# Minibinder mutations against ribosomal protein L6

The binder covered a helix, a long loop and nearby strands of 50S ribosomal protein L6 from a Micrarchaeota archaeon, a surface where lysines and arginines mingled with aromatic side chains. It was a two-helix design of 63 residues. All structures and changes in binding described here were predicted, not measured.

Target: MRDIRVVVDSSVRVEDNKVIIGDYELKFKGEGLRIWIENGELMVEAKNRAMINTVKRKVLNLLKGIKEPYRMELVARYLHFPIKLVYKDNVLEIQNFLGEKKPRYAKIPKGVKVEIKGQNIILSSPDKELLGQAYTNIKRAVFIREKDRRVFQDGIYKVIL

Starting binder: DEEDEKTWDAYMKEDDEFRKRYFKAMEEAKGFDGEEYEKLADKFYKEEEELLDKYEDFFDERQ

A model of the two together, with the target as the first chain:
Amino acid sequence: MRDIRVVVDSSVRVEDNKVIIGDYELKFKGEGLRIWIENGELMVEAKNRAMINTVKRKVLNLLKGIKEPYRMELVARYLHFPIKLVYKDNVLEIQNFLGEKKPRYAKIPKGVKVEIKGQNIILSSPDKELLGQAYTNIKRAVFIREKDRRVFQDGIYKVIL
Amino acid sequence: DEEDEKTWDAYMKEDDEFRKRYFKAMEEAKGFDGEEYEKLADKFYKEEEELLDKYEDFFDERQ
Repeated sequence: MRDIRVVVDSSVRVEDNKVIIGDYELKFKGEGLRIWIENGELMVEAKNRAMINTVKRKVLNLLKGIKEPYRMELVARYLHFPIKLVYKDNVLEIQNFLGEKKPRYAKIPKGVKVEIKGQNIILSSPDKELLGQAYTNIKRAVFIREKDRRVFQDGIYKVIL
Repeated sequence: DEEDEKTWDAYMKEDDEFRKRYFKAMEEAKGFDGEEYEKLADKFYKEEEELLDKYEDFFDERQ
């Protein structure tokens, strides 16, 4: 039997093997896995130490990430056709890309907050994995294949400071 | 999570390095004829797709 204690506040709930923090949830699977809250502390029982450490790590990272989310700032660049950015229903819509009539679309994972400020996109999440997936989806959406990229460098790029 | 941190850092580093090589290559290719440019462009298209696939698979397996 093994348990790890993590101090939690009232925003943290546990349902079976699911830890819920605000609007976020972490679902765990494992043989002999049991998770509960006792005296303001998250308790974990599992068959092996690796599972206990995984639960502890992910819960601590989510708690920290909710207070201080990881951020990535992107900028839409264009030569001739002003790009319009619209975010709705977990989809980033990239309008007028290269003057195309049909918008380009990038699916944004739940758990990634999107803020659009003109040509800038601010992505934030307590979860770096979700943030990485959002970035990859955006890059795929603006992939230019059949144009001379020495001239057409339209795209969405990381802001480098 | 140390594995997630390492994967994120590796992705960002490889992406930054790819972008630097890409823009440098595009600048140097301004003197290329059409055939030379298409060969270079196909190489970078393939490399970019492989980079994105590599890290997308890692993130998908973690869901």

Each variant mutated the incumbent, the best binder so far, and was compared with it.

## 1. Y37→F / L52→F

This pair in the second helix was predicted to be harmful. Y37 had hydrogen-bonded to the backbone of target R149, while L52 lay against target T136, K139 and R140. The variant could not be placed reliably, so either the missing hydroxyl or the added bulk may have been responsible.

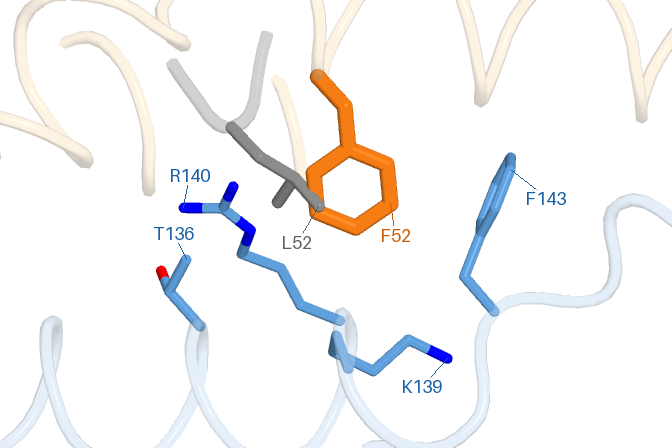
L52→F beside target T136, K139, R140 and F143, with the old side chain gray, the new one orange and target residues blue. Each close-up shows one of several predicted models, with close polar atoms joined by dashes; the description keeps to bonds found in a majority of the models.

## 2. D4→R

D4→R underperformed in silico. D4, early in the first helix, had sat against the like-charged target E129, so arginine might have been expected to help. The binding mode became uncertain instead, which the contacts did not explain.

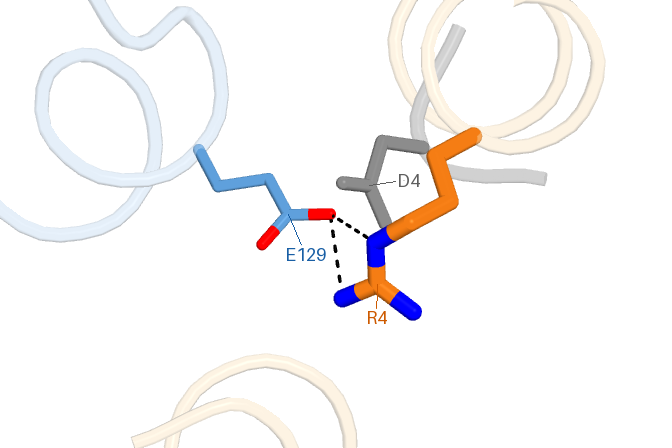
D4→R near target E129.

## 3. D1→G / L52→M

With these mutations, the modelled interface deteriorated. Glycine removed the side chain that had formed a salt bridge with target R57, and methionine replaced a branched leucine with a more flexible chain. No dependable pose emerged, and the two effects could not be separated.

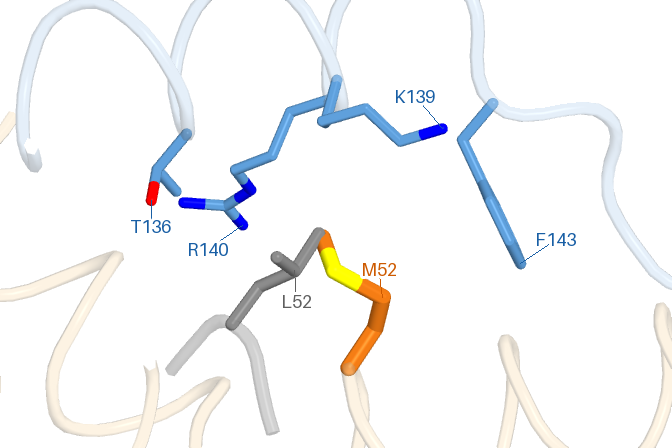
L52→M among target T136, K139, R140 and F143.

## 4. Y22→K / F59→M

This variant was far inferior by the score and had no trustworthy placement. Y22 had rested on target R149, and F59 on target E129 and G132. Both rings were lost, and the lysine may also have been repelled by the arginine.

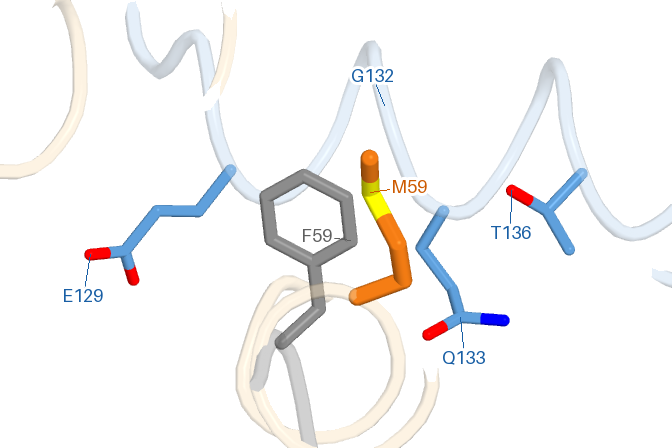
F59→M, laid onto the earlier pose, with target E129, G132, Q133 and T136.

## 5. M12→Y / R62→A

The combination was predicted to be very harmful. M12, in the first helix, had nestled among target M72, Y135 and K158, and R62 had formed a salt bridge with target E129. The pose became doubtful, perhaps through crowding by tyrosine, loss of the bridge, or both.

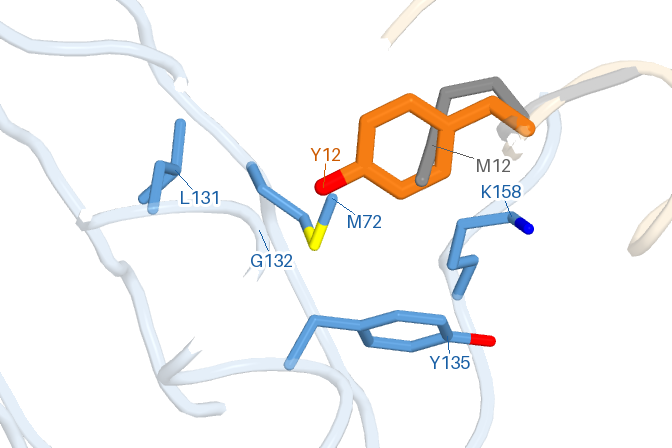
M12→Y, laid onto the earlier pose, with target M72, L131, G132, Y135 and K158.

## 6. F32→Y

F32→Y was predicted to be harmless, though no improvement, and was not kept. This residue in the loop between the helices hydrogen-bonded to target R150 through its backbone both before and after, so the extra hydroxyl probably had little to do.

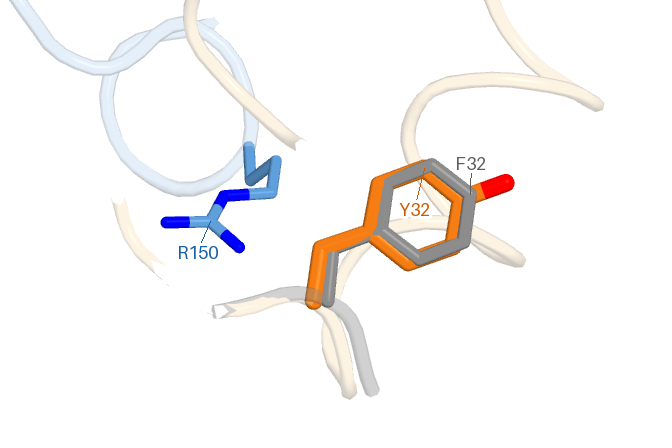
F32→Y next to target R150.

## 7. M12→F

The phenylalanine variant was inferior by the score, with an unresolved binding mode. Both aromatic replacements of M12 had now accompanied setbacks, suggesting that the space beside target M72, Y135 and K158 suited a pliable chain better than a rigid ring.

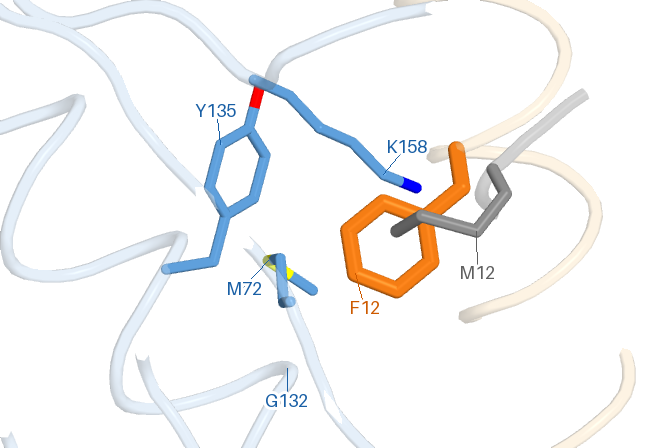
M12→F among target M72, G132, Y135 and K158.

## 8. Y45→F

The modelled interface deteriorated with Y45→F. This second-helix tyrosine had lain against target R145 and R149 and hydrogen-bonded to the R145 backbone. Only the hydroxyl was removed, yet the pose became unreliable, suggesting that it helped locate the binder on the target's loop.

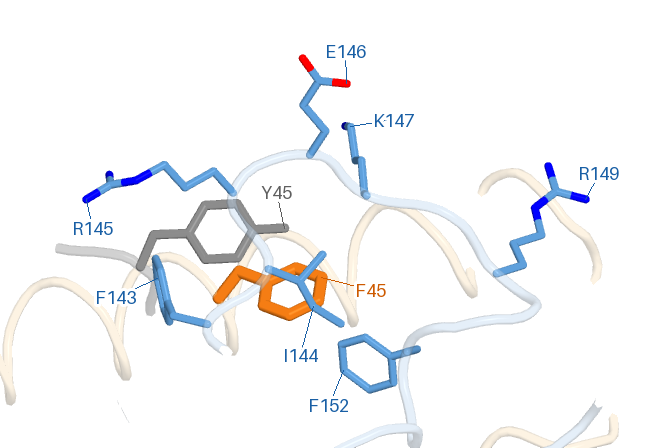
Y45→F along target F143 to K147, with R149 and F152.

## 9. Y55→Q

Y55→Q outperformed the starting design in silico and became the incumbent. Y55, in the second helix, had made no consistent target contact. Glutamine lay against target T136 and hydrogen-bonded to it and to K139, so a slimmer, flexible amide apparently suited this polar spot. Elsewhere, binder D15 gained a salt bridge with target K139, while binder W8 lost contact with target M72 and L131.

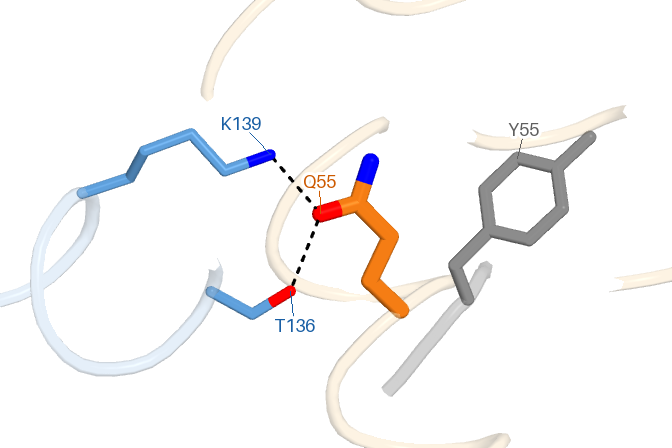
Y55→Q with target T136 and K139.

## 10. D15→K / Q63→N

This pair was far inferior by the score and could not be positioned with confidence. D15 had hydrogen-bonded to target Y135 and paired with target K139, whereas the terminal Q63 only grazed target Q133. Putting a positive charge beside K139 was the likelier cause, though it was not tested alone.

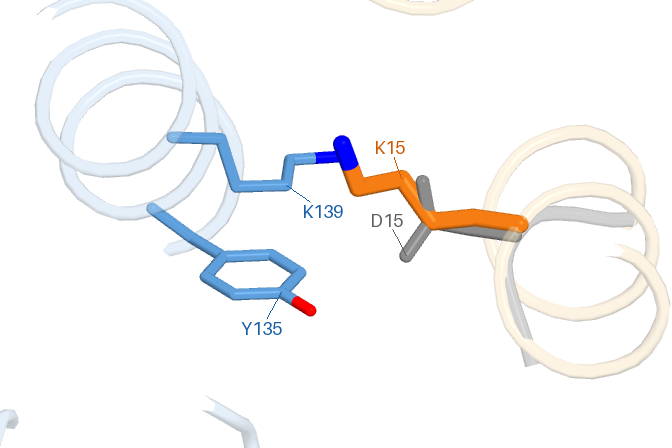
D15→K, laid onto the earlier pose, with target Y135 and K139.

## 11. E5→Y / R19→Q

The modelled interface improved, and both first-helix mutations were carried forward. Position 5 gave up a salt bridge with target K128, its tyrosine merely brushing target R57. Q19 kept the arginine's contact with target Y157 and added a hydrogen bond to the backbone of target K158.

The binder also shifted, bringing D16 against target I160 and Y22 against target Y157, and breaking D15's bridge with target K139. Removing an arginine from beside a basic surface may have helped, but neither mutation could be credited alone.

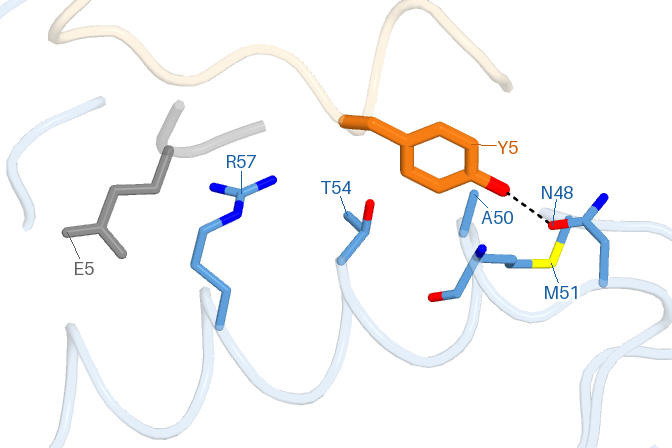
E5→Y, with the old binder laid onto the new pose, near target N48, A50, M51, T54 and R57.

## 12. D9→N / R62→H

The variant underperformed badly in silico. D9 had formed a salt bridge with target K128, and R62 another with target E129. N9 hardly reached its partner, H62 found no lasting contact, and the pose moved. Losing two neighboring charge pairs plausibly loosened this end of the interface.

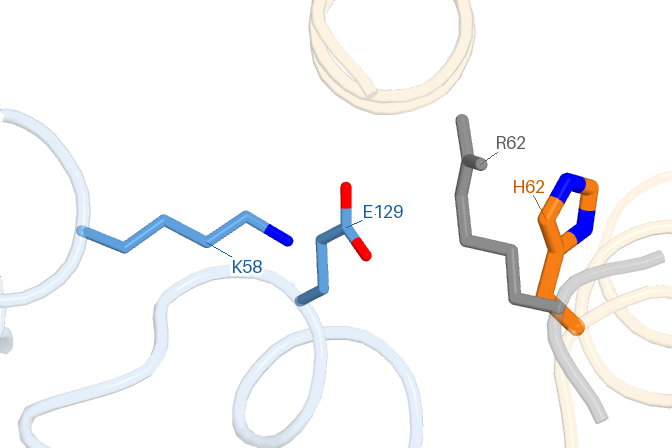
R62→H with target K58 and E129.

## 13. Y11→F / F59→I

This pair was superior by the score and became the incumbent. Position 11 had no stable target contact before or after. The smaller I59 still touched target Q133 and T136 but no longer E129 or G132. Meanwhile, binder Y5 settled against target Y70 and hydrogen-bonded to target D127 and the K128 backbone. The gain may have come from that adjustment, though which mutation allowed it was unclear.

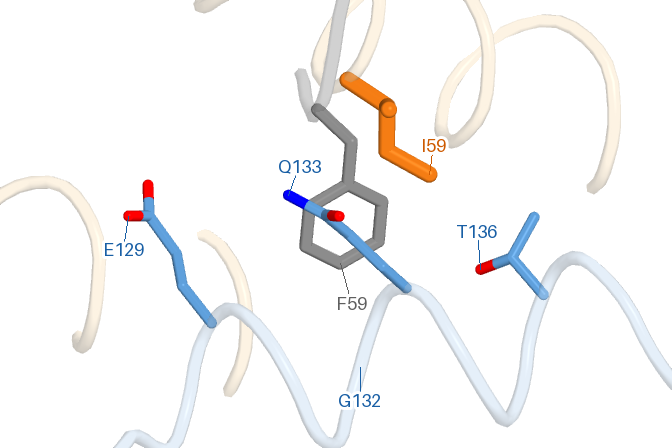
F59→I with target E129, G132, Q133 and T136.

## 14. Y22→L / L52→I

The variant was about level by the score, so the incumbent stayed. L22 still met target F152 and Y157 but lost the tyrosine's contact with target K147 and its hydrogen bond to the F152 backbone. I52 retained leucine's partners, target K139, R140 and F143. New contacts between binder Y37 and target R150 may have offset the losses.

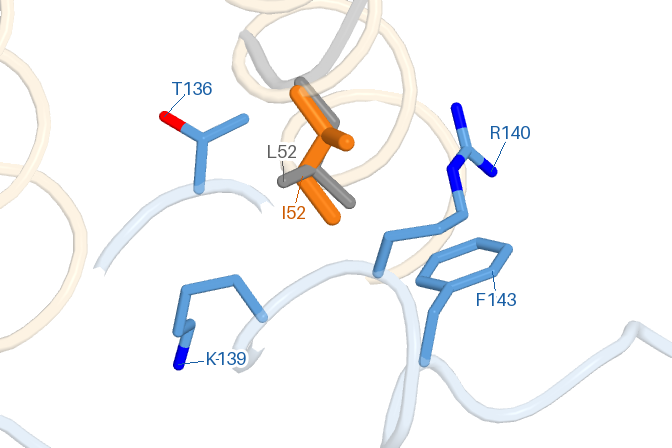
L52→I beside target T136, K139, R140 and F143.

## 15. L52→F

On its own, L52→F was predicted to be very harmful. The ring touched the same target residues, K139, R140 and F143, but distant hydrogen bonds disappeared: binder Y5's to target D127 and K128, and binder Y22's to target F152. The extra bulk probably disturbed how the whole binder sat, which would also fit the first variant.

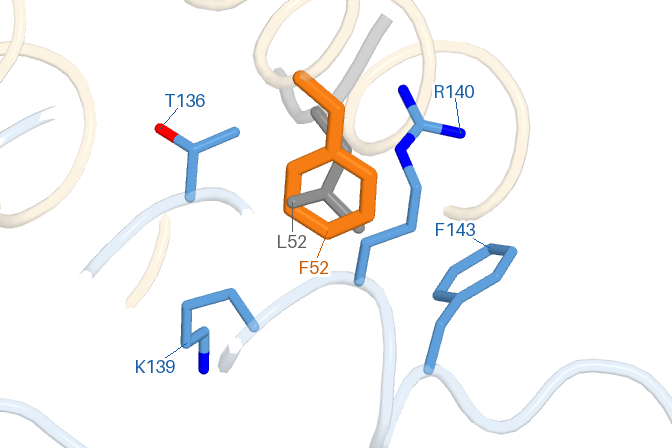
L52→F with target T136, K139, R140 and F143.

## 16. K20→E / L52→D

The modelled interface deteriorated sharply, leaving no credible pose. K20 had only skimmed target I160, making position 52 the stronger suspect. Although target K139 and R140 are positive, leucine had probably used their hydrocarbon stems, along with target F143, a setting poorly suited to a short carboxylate.

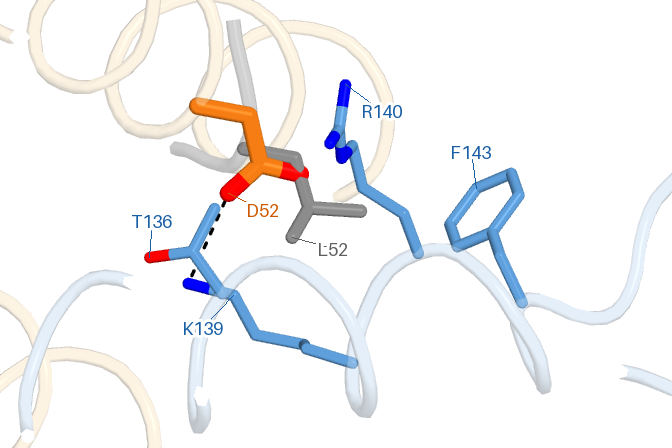
L52→D among target T136, K139, R140 and F143.

## The resulting design

The best design came from variant 13 and carried E5→Y / Y11→F / R19→Q / Y55→Q / F59→I. It was far superior to the start by the score, with a confidently predicted interface.

Final binder: DEEDYKTWDAFMKEDDEFQKRYFKAMEEAKGFDGEEYEKLADKFYKEEEELLDKQEDFIDERQ

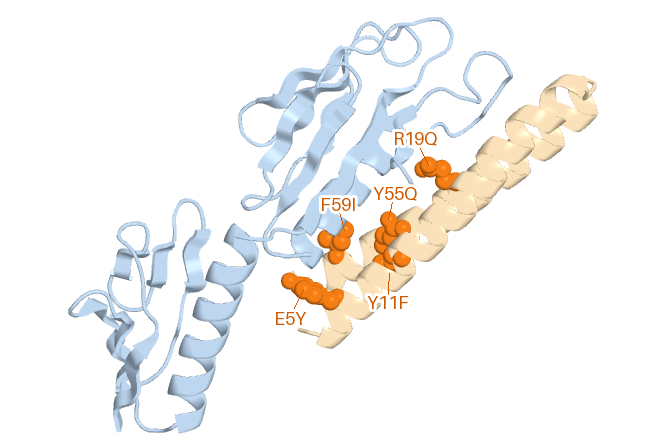
The final complex, with the target pale blue, the binder pale orange and side chains differing from the start as orange spheres.

## What the predictions favor

Along the target's helix, the predictions favored a medium, branched aliphatic residue at binder position 52, glutamine at 55 against target T136, and methionine over a ring at 12 beside target Y135. Isoleucine at 59 and tyrosine at 5 also fitted, though each arrived with a second mutation.

Across the target's loop and strands, the favored binder offered tyrosines at 37 and 45, tyrosine or possibly leucine at 22, and glutamine at 19 reaching the backbone of target K158. Binder D9, D16, E48, E49, D53 and E56 supplied acidic partners for target K128, K158, K147, R145 and R140.

The predictions argued against bulk at 12 or 52, removing the hydroxyl at 45, and arginine at 4. Less certainly, because the mutations were paired, they disfavored aspartate at 52, lysine at 15 or 22, and giving up the charges at 9 and 62. Charge matching alone was an unreliable guide: this basic surface also called for well-sized hydrophobic groups and neutral hydrogen-bonding side chains.